# Side-chain swaps in a nanobody designed against a Pantoea NUMOD4 protein

The target was a NUMOD4 domain-containing protein from Pantoea.

Target sequence: MIISATEEQWKPVPVEDYSRAYEVSTLGRVRGIDRIGSSDFFIRRIRGVIMKGRICSDGSKTVSLSVNRKRAKFCVDWLVASAFIANPHGYVTPRHLNNDLSDNRAVNLAWGTEAEVMQEATC

Starting nanobody, numbered sequentially along the chain: EVQLQASGGGLVQAGGSLRLSCAASRSIDDLYSVGWYRQAPGKQRELVASIYDFGGAIYPDSVKGRFAISRDNAENTVYLQMNSLKPEDTAVYYCNTILFNRRSFWGQGTQVTVSS

Predicted starting complex, target first:
Amino acid sequence: MIISATEEQWKPVPVEDYSRAYEVSTLGRVRGIDRIGSSDFFIRRIRGVIMKGRICSDGSKTVSLSVNRKRAKFCVDWLVASAFIANPHGYVTPRHLNNDLSDNRAVNLAWGTEAEVMQEATC
Amino acid sequence: EVQLQASGGGLVQAGGSLRLSCAASRSIDDLYSVGWYRQAPGKQRELVASIYDFGGAIYPDSVKGRFAISRDNAENTVYLQMNSLKPEDTAVYYCNTILFNRRSFWGQGTQVTVSS
């Protein structure tokens, strides 16, 4: 990934049902997008605001996203890594390079726990 | 703190199907992910499929299109449907969970043997 650390970039949340309503940024922020009627029977405006989310006791951050009354909880690190970081090995979880679980900038994330990466690097 | 019970393994001919079950001792709504790994003799343990709390799934290319992971929240069980089995799929299959705090727990293995 080659992304300037000085410029925040936004991509749709990489989950099919949510990608038209939410975006995630290289700085670890999640926002709603204003949308007009693309999947509804009448015009409905969902304002594009930064989602506050929840910071857990271990410092990790989650957000609850809702589309058409479907709610789901997402880890912010997963959203950022899935949107901005290639995962050719298919690892399940990202890790924080500086070990700060609240720091979800794309530059601070890599795919794979240390355990998963160590298992593959045994040669 | 989380106990996982894997079942459904066995012997099957190439081209056949099996369904593995992983029953969890607590609600799978509370888990970050539940997945299946496999290990053949002399090989590293590798991911086969994982399903997240929100319902998304991941698969490596070696099984994509042949295997499907699903979950039943009411039964606290995750299933792996394995179709078009090949001798290369022969391995011990393990169920694994990762909590939101990223601790992981493993179930006992179940043997899958695919004869040619």

Every structure and binding outcome described here came from computation rather than experiment.

## Mutant 1: Ser33→Phe/Phe100→Tyr/Asn101→Lys

In the starting binder, Ser33 of CDR1 grazed target Val92. In CDR3, Phe100 rested on target Lys73 and Cys75, and Asn101 brushed target Asp58. All told, the mutant was predicted to bind far more weakly, and the start remained the running best. No reliable bound arrangement emerged, so the loss could not be traced to any one swap.

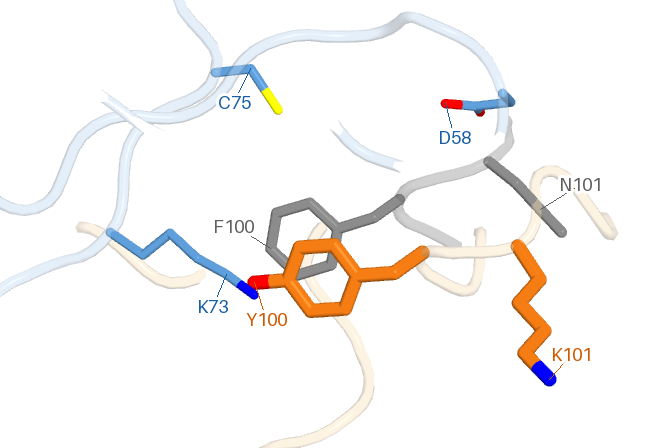
Phe100→Tyr/Asn101→Lys is overlaid on the earlier pose, with old side chains gray, new ones orange, and target Asp58, Lys73 and Cys75 blue. The close-ups each come from a single predicted structure, whose polar contacts are dashed; a bond that most other predictions lack is treated as absent in the text.

## Mutant 2: Ile58→Met

Binder Ile58, in CDR2, lay against target Val92. The modeled complex suggested that the swap loosened binding, and it was dropped. Methionine kept that contact and also reached target Gly90, so the contacts alone did not explain the decline. Its more flexible chain may have cost more to hold in place.

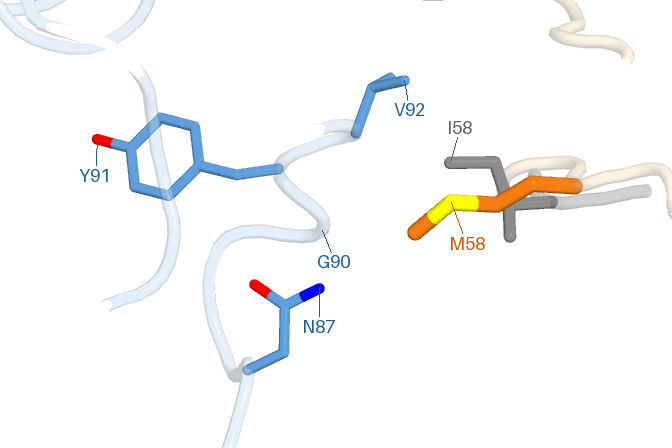
Ile58→Met is shown with target Asn87, Gly90, Tyr91 and Val92.

## Mutant 3: Tyr52→Gly/Asp53→Val/Phe100→Leu

Tyr52 of CDR2 packed against target Trp78 and Val92, hydrogen bonding to the former and to the backbone of the latter. Binder Asp53 just reached target Lys73, and Phe100 covered target Lys73 and Cys75. Once these swaps were introduced, predicted binding became far weaker, and none was kept. The binder could not be placed with confidence. Losing the tyrosine's ring and hydrogen bonds was a plausible cause, though it was not isolated.

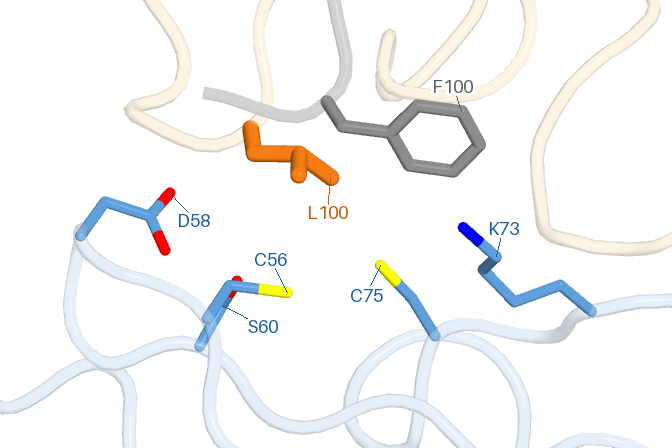
Phe100→Leu is shown with target Cys56, Asp58, Ser60, Lys73 and Cys75.

## Mutant 4: Gly56→Leu/Ile58→Met/Phe100→Ile

Gly56 of CDR2 had no steady partner, binder Ile58 touched target Val92, and Phe100 met target Lys73 and Cys75. Predicted affinity improved, and this mutant became the running best.

Leu56 now lay on target Trp78, Met58 on target Gly90, and Ile100 on target Thr62 and Cys75. Binder Tyr32 gained a hydrogen bond to target Asp77 and contact with Trp78, while binder Trp106 reached target Glu120. Since Ile58→Met had been unfavorable alone, the gain probably owed more to leucine covering the target's indole ring, to a better fit at position 100, or to both.

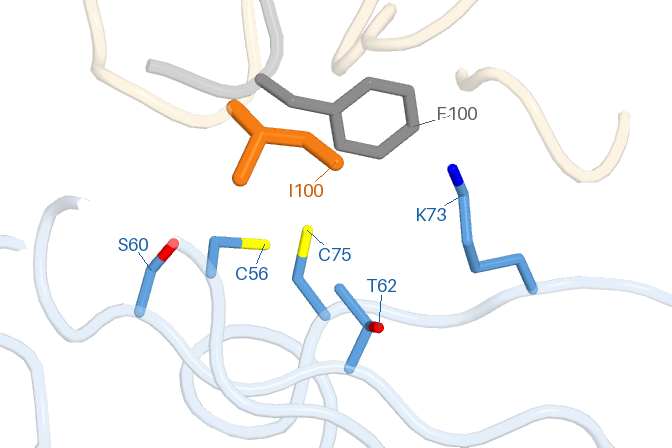
Phe100→Ile is shown with target Cys56, Ser60, Thr62, Lys73 and Cys75.

## Mutant 5: Ser33→Phe

Binder Ser33 made only glancing contact with target Val92. Predicted binding after the swap was far weaker, so serine stayed. No dependable complex was obtained. This swap was damaging by itself, perhaps because a phenyl ring could not fit where the small serine sat.

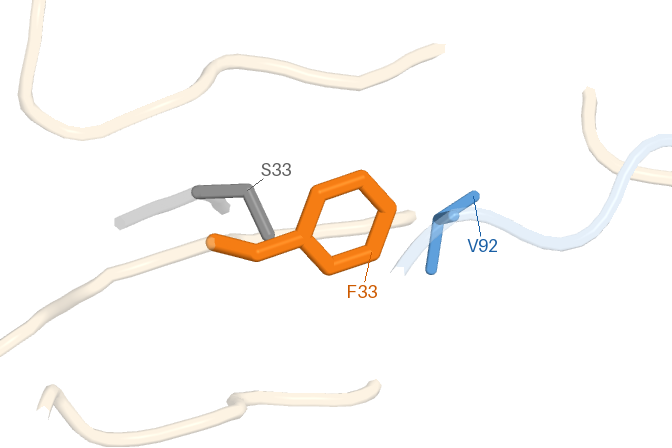
Ser33→Phe is shown beside target Val92.

## Mutant 6: Val34→Leu/Asn101→Lys

Val34 of CDR1 made no lasting target contact, while binder Asn101 leaned on target Asp58. All told, the mutant was predicted to bind more strongly, and both swaps entered the running best.

Lys101 packed against target Cys56 and Asp58 and hydrogen bonded to target Ser57. The backbone of binder Ile100 gained a hydrogen bond to target Ser60. Binder Arg102 and Ser104 reached target Val117 and Met118, respectively, although Trp106 left target Glu120. A long, positive side chain plausibly suited this polar loop and its aspartate. Leu34 still had no steady partner, but an indirect contribution could not be excluded.

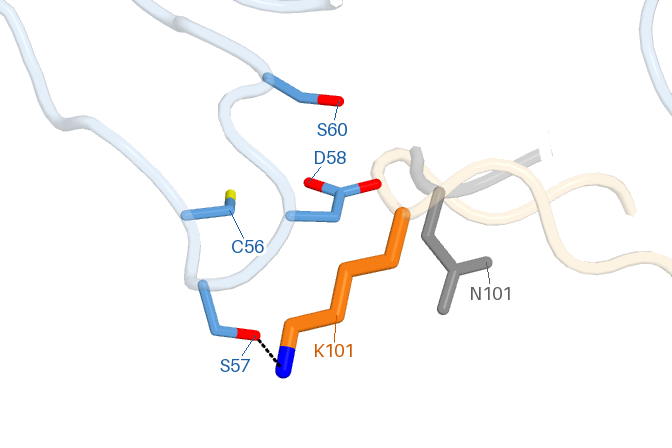
Asn101→Lys is shown with target Cys56, Ser57, Asp58 and Ser60.

## Mutant 7: Arg103→Tyr

Arg103 of CDR3 only skimmed target Met118. The modeled complex suggested that the swap greatly loosened binding, and arginine was retained. Tyrosine found no steady partner, and three contacts vanished elsewhere: binder Asp30's salt bridge to target Arg54, Ile100's backbone bond to target Ser60, and Arg102's contact with target Val117. Arg103 may therefore have supported the loop's shape or the binder's orientation despite hardly touching the target.

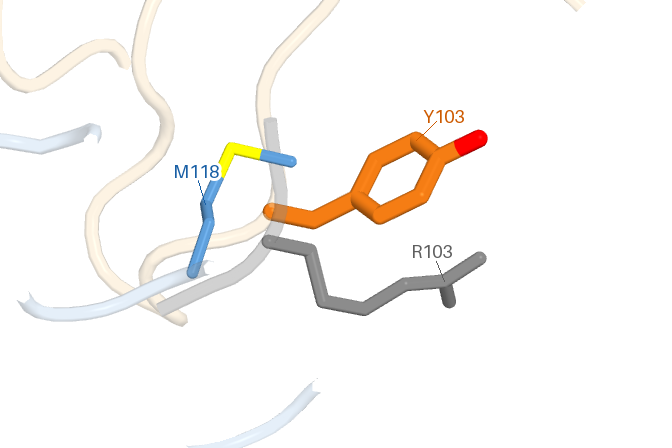
Arg103→Tyr is shown near target Met118.

## Mutant 8: Tyr52→Arg

Binder Tyr52 engaged target Trp78 and Val92 through both packing and hydrogen bonds. Once arginine was introduced, the nanobody became a far weaker binder in the prediction, and the swap was discarded. No convincing pose remained. Arginine can donate hydrogen bonds, but its charged, flexible chain was probably a poor substitute for a rigid ring on this largely nonpolar patch.

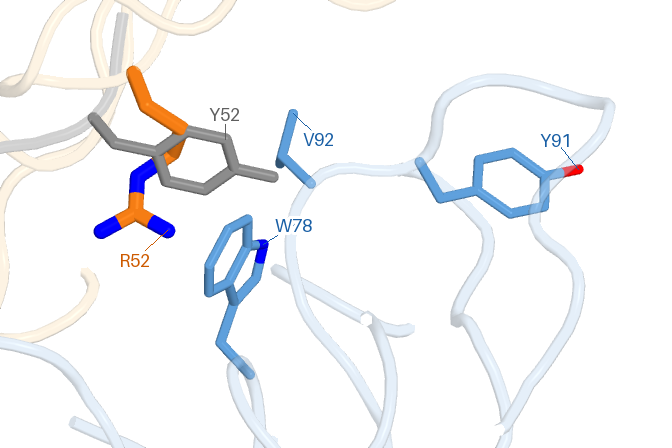
Tyr52→Arg is shown with target Trp78, Tyr91 and Val92.

## Mutant 9: Ser50→His/Ile100→Leu

Ser50 of CDR2 lightly touched target Val92. Binder Ile100 sat against target Thr62, Lys73 and Cys75, with its backbone bonded to Ser60. Predicted affinity declined from the running best, which stood unchanged.

His50 packed on target Val92, but Leu100 kept only target Thr62. Binder Asp30 lost salt bridges to target Arg54 and Lys73, and Arg102 left target Val117, although Lys101 gained a backbone hydrogen bond to target Asp58. Isoleucine branches closer to the backbone than leucine and may have fitted better, or the larger histidine may have shifted the binder.

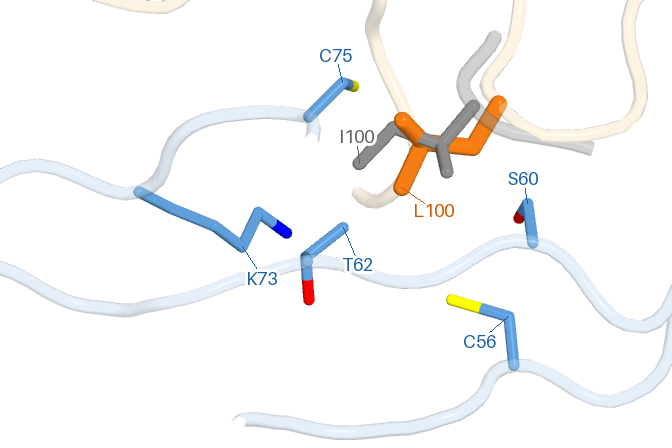
Ile100→Leu is shown with target Cys56, Ser60, Thr62, Lys73 and Cys75.

## Mutant 10: Phe54→Leu/Ile100→Pro

Phe54 of CDR2 nestled against target Val15, Phe74 and Trp78, while binder Ile100 contacted target Ser60, Thr62, Lys73 and Cys75. Computed binding after the swaps was far weaker, and both were set aside. The model gave no trustworthy complex. Leucine offers less surface than phenylalanine, and proline restricts the backbone and lacks an amide hydrogen, so either could have been responsible.

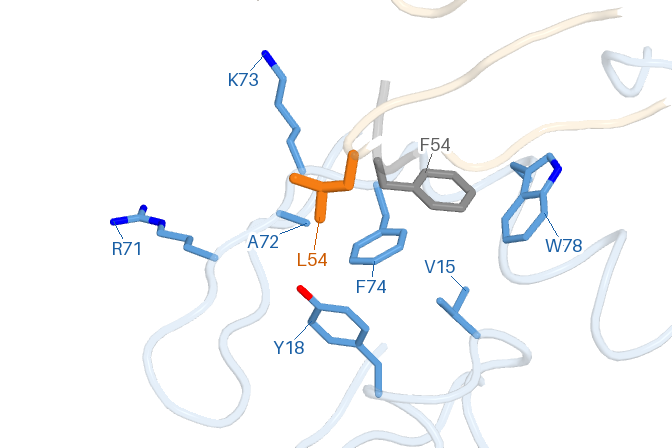
Phe54→Leu is overlaid on the earlier pose among target residues including Val15, Tyr18, Phe74 and Trp78.

## Mutant 11: Ser33→Phe

This swap recurred in a binder now carrying Leu34 and Lys101, where Ser33 still grazed target Val92. All told, the mutant was predicted to bind far more weakly and was not kept. Its placement was again uncertain, suggesting that the intervening swaps had made no room for the ring.

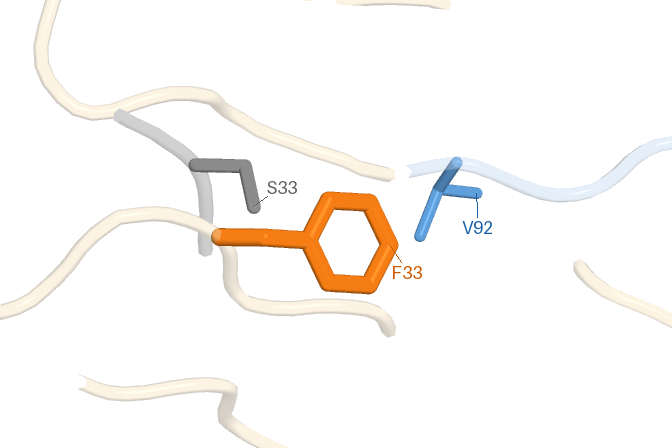
Ser33→Phe is shown next to target Val92.

## Mutant 12: Ser33→Arg/Leu56→Thr/Ile100→Phe

Binder Ser33 bordered target Val92, Leu56 covered target Trp78, and Ile100 met target Ser60, Thr62, Lys73 and Cys75. Modeling suggested that the swaps sharply loosened binding, and the running best stood. No clear pose emerged. Phe100 had been compatible with the starting complex, so suspicion fell more on crowding at position 33 or reduced nonpolar cover at position 56, though neither was isolated.

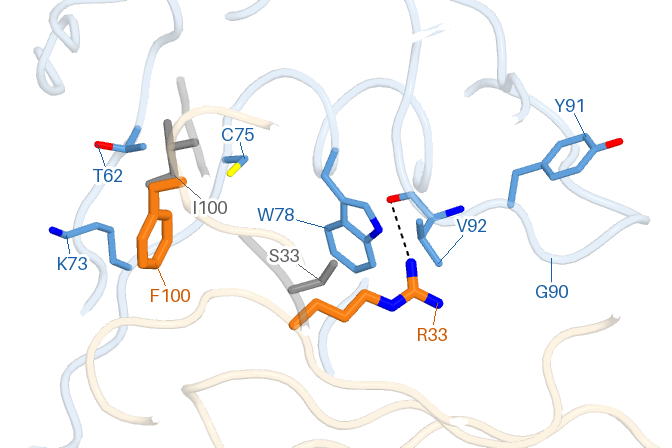
Ser33→Arg/Ile100→Phe is shown with target residues including Thr62, Lys73, Cys75, Trp78 and Val92.

## Mutant 13: Tyr32→Leu/Phe54→Tyr/Leu56→Met

Tyr32 of CDR1 lay on target Cys75, Trp78 and Thr93 and hydrogen bonded to Asp77. Binder Phe54 touched target Val15, Phe74 and Trp78, sharing the last with binder Leu56. Once the swaps were introduced, expected binding became far weaker, and all were dropped. The complex could not be modeled reliably. Three neighbors of target Trp78 had changed together, and losing Tyr32's hydrogen bond or pushing a hydroxyl into a nonpolar patch could each have hurt.

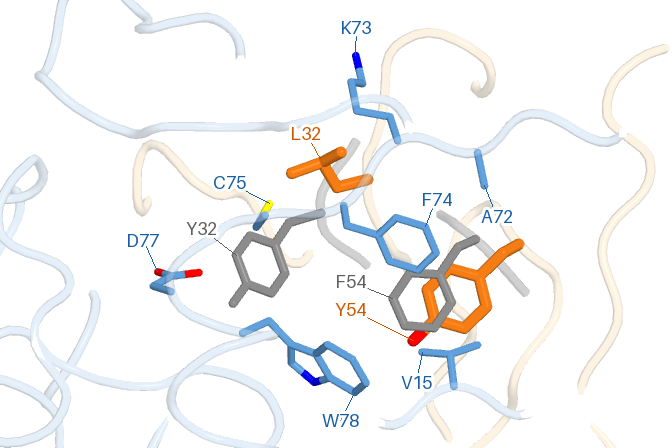
Tyr32→Leu/Phe54→Tyr is overlaid on the earlier pose near target Val15, Phe74, Cys75, Asp77 and Trp78.

## Mutant 14: Ser50→Gly/Phe54→Arg

Binder Ser50 brushed target Val92, and Phe54 occupied the patch formed by target Val15, Phe74 and Trp78. Predicted affinity fell steeply from the running best, and neither swap was retained. No settled binding mode was found. Placing a charge among hydrophobic residues seemed the likelier cause, although glycine might also have loosened CDR2.

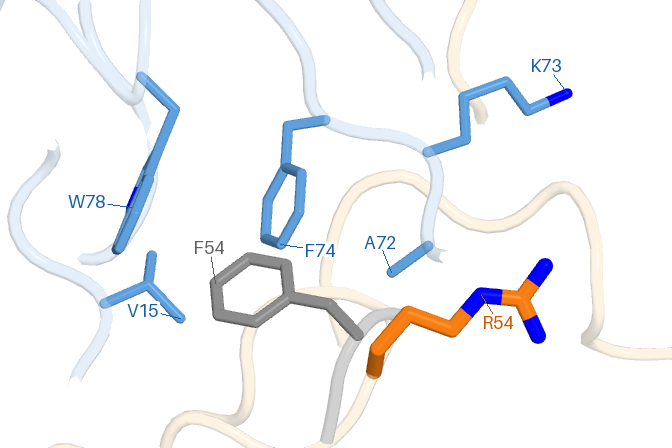
Phe54→Arg is shown with target Val15, Ala72, Lys73, Phe74 and Trp78.

## Mutant 15: Phe54→Val

Here binder Phe54, the partner of target Val15, Phe74 and Trp78, was changed alone. Predicted binding after the swap was far weaker, so phenylalanine stayed. The mutant had no credible docked position. Hydrophobicity alone was apparently insufficient, and valine was probably too short to replace a ring lying against two aromatic residues.

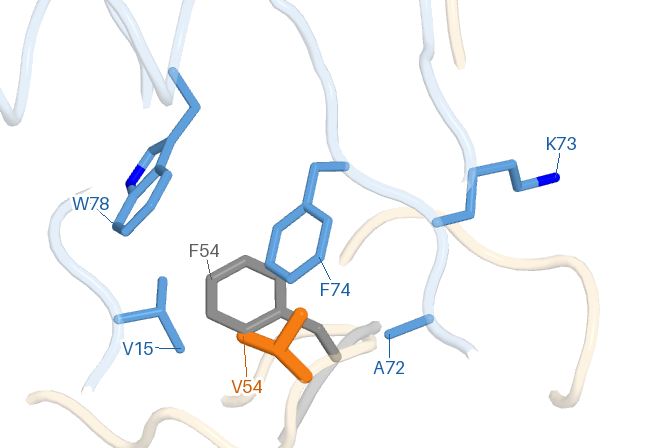
Phe54→Val is overlaid on the earlier pose with target Val15, Ala72, Lys73, Phe74 and Trp78.

## Mutant 16: Leu31→Ile

Leu31 of CDR1 had no persistent contact with the target. All told, the mutant was predicted to bind more strongly, and it became the running best. Ile31 likewise lacked a partner, and binder Arg102 lost its contact with target Val117, so the contacts did not account for the gain. A subtle change in CDR1's shape was one possibility.

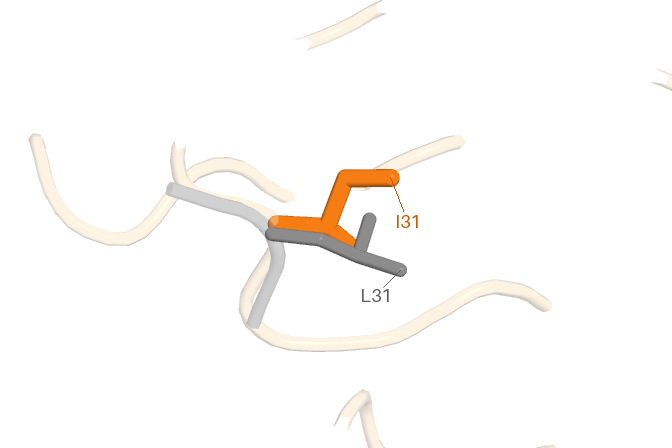
Leu31→Ile is shown with no target residue near enough to be drawn.

## Mutant 17: Tyr32→Phe/Ser104→His

Binder Tyr32 rested on target Cys75 and Thr93 and hydrogen bonded to Asp77. Ser104 of CDR3 hydrogen bonded to target Glu114 and touched Met118. The modeled complex suggested that the swaps loosened binding, and they were not adopted.

Phe32 added packing on target Trp78 and Val92, and His104 moved to target Val117 and Ala121, but both hydrogen bonds disappeared. Binder Ile98 and Trp106 left target Glu114, Trp106 reached target Met118, and Ile100 lost its bond to target Ser60. The new packing apparently did not compensate for the lost polar contacts.

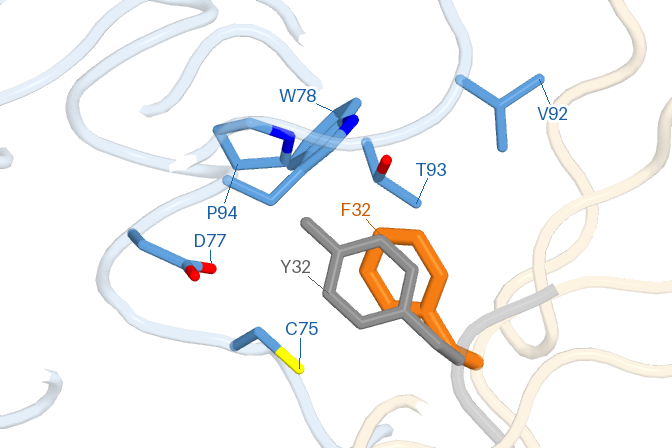
Tyr32→Phe is shown with target Cys75, Asp77, Trp78, Val92, Thr93 and Pro94.

## The resulting design

Mutant 16 was the best overall and was predicted to bind far better than the start. It carried Leu31→Ile/Val34→Leu/Gly56→Leu/Ile58→Met/Phe100→Ile/Asn101→Lys.

Final sequence: EVQLQASGGGLVQAGGSLRLSCAASRSIDDIYSLGWYRQAPGKQRELVASIYDFGLAMYPDSVKGRFAISRDNAENTVYLQMNSLKPEDTAVYYCNTILIKRRSFWGQGTQVTVSS

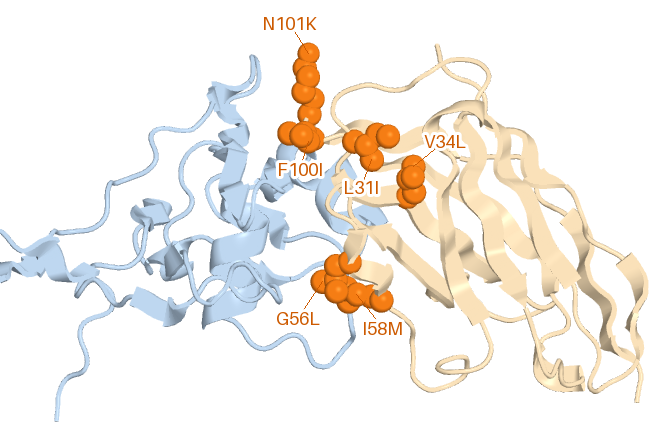
The final complex is shown with the target pale blue, the binder pale orange, and side chains that differ from the start as orange spheres.

## What the target wanted from a binder

The predictions favored aromatic and nonpolar cover around target Trp78 and Val92. Binder Tyr52 supplied a ring with a hydrogen-bonding hydroxyl, and Phe54 a large nonpolar ring, each supported by a single swap. Leu56 extended this cover, although it and Met58 arrived within a group.

Across the rest of the site, the predictions favored isoleucine at binder position 100, against target Thr62 and Cys75, and hydrogen-bond donors or positive charges near the target's acids. Binder Tyr32 and Arg102 served target Asp77, Ser104 served target Glu114, and Lys101 served target Ser57 and Asp58. The backbone bond to target Ser60 appeared with one predicted gain and vanished in several losses. Binder Ile31 and Arg103 were also preferred despite little or no direct contact.

The predictions argued against bulk at binder position 33, against replacing the rings at 52 and 54 with small or charged side chains, and against trading the hydroxyls at 32 and 104 for more packing. Leucine and proline at 100 also looked unfavorable, though they were tested only alongside other swaps.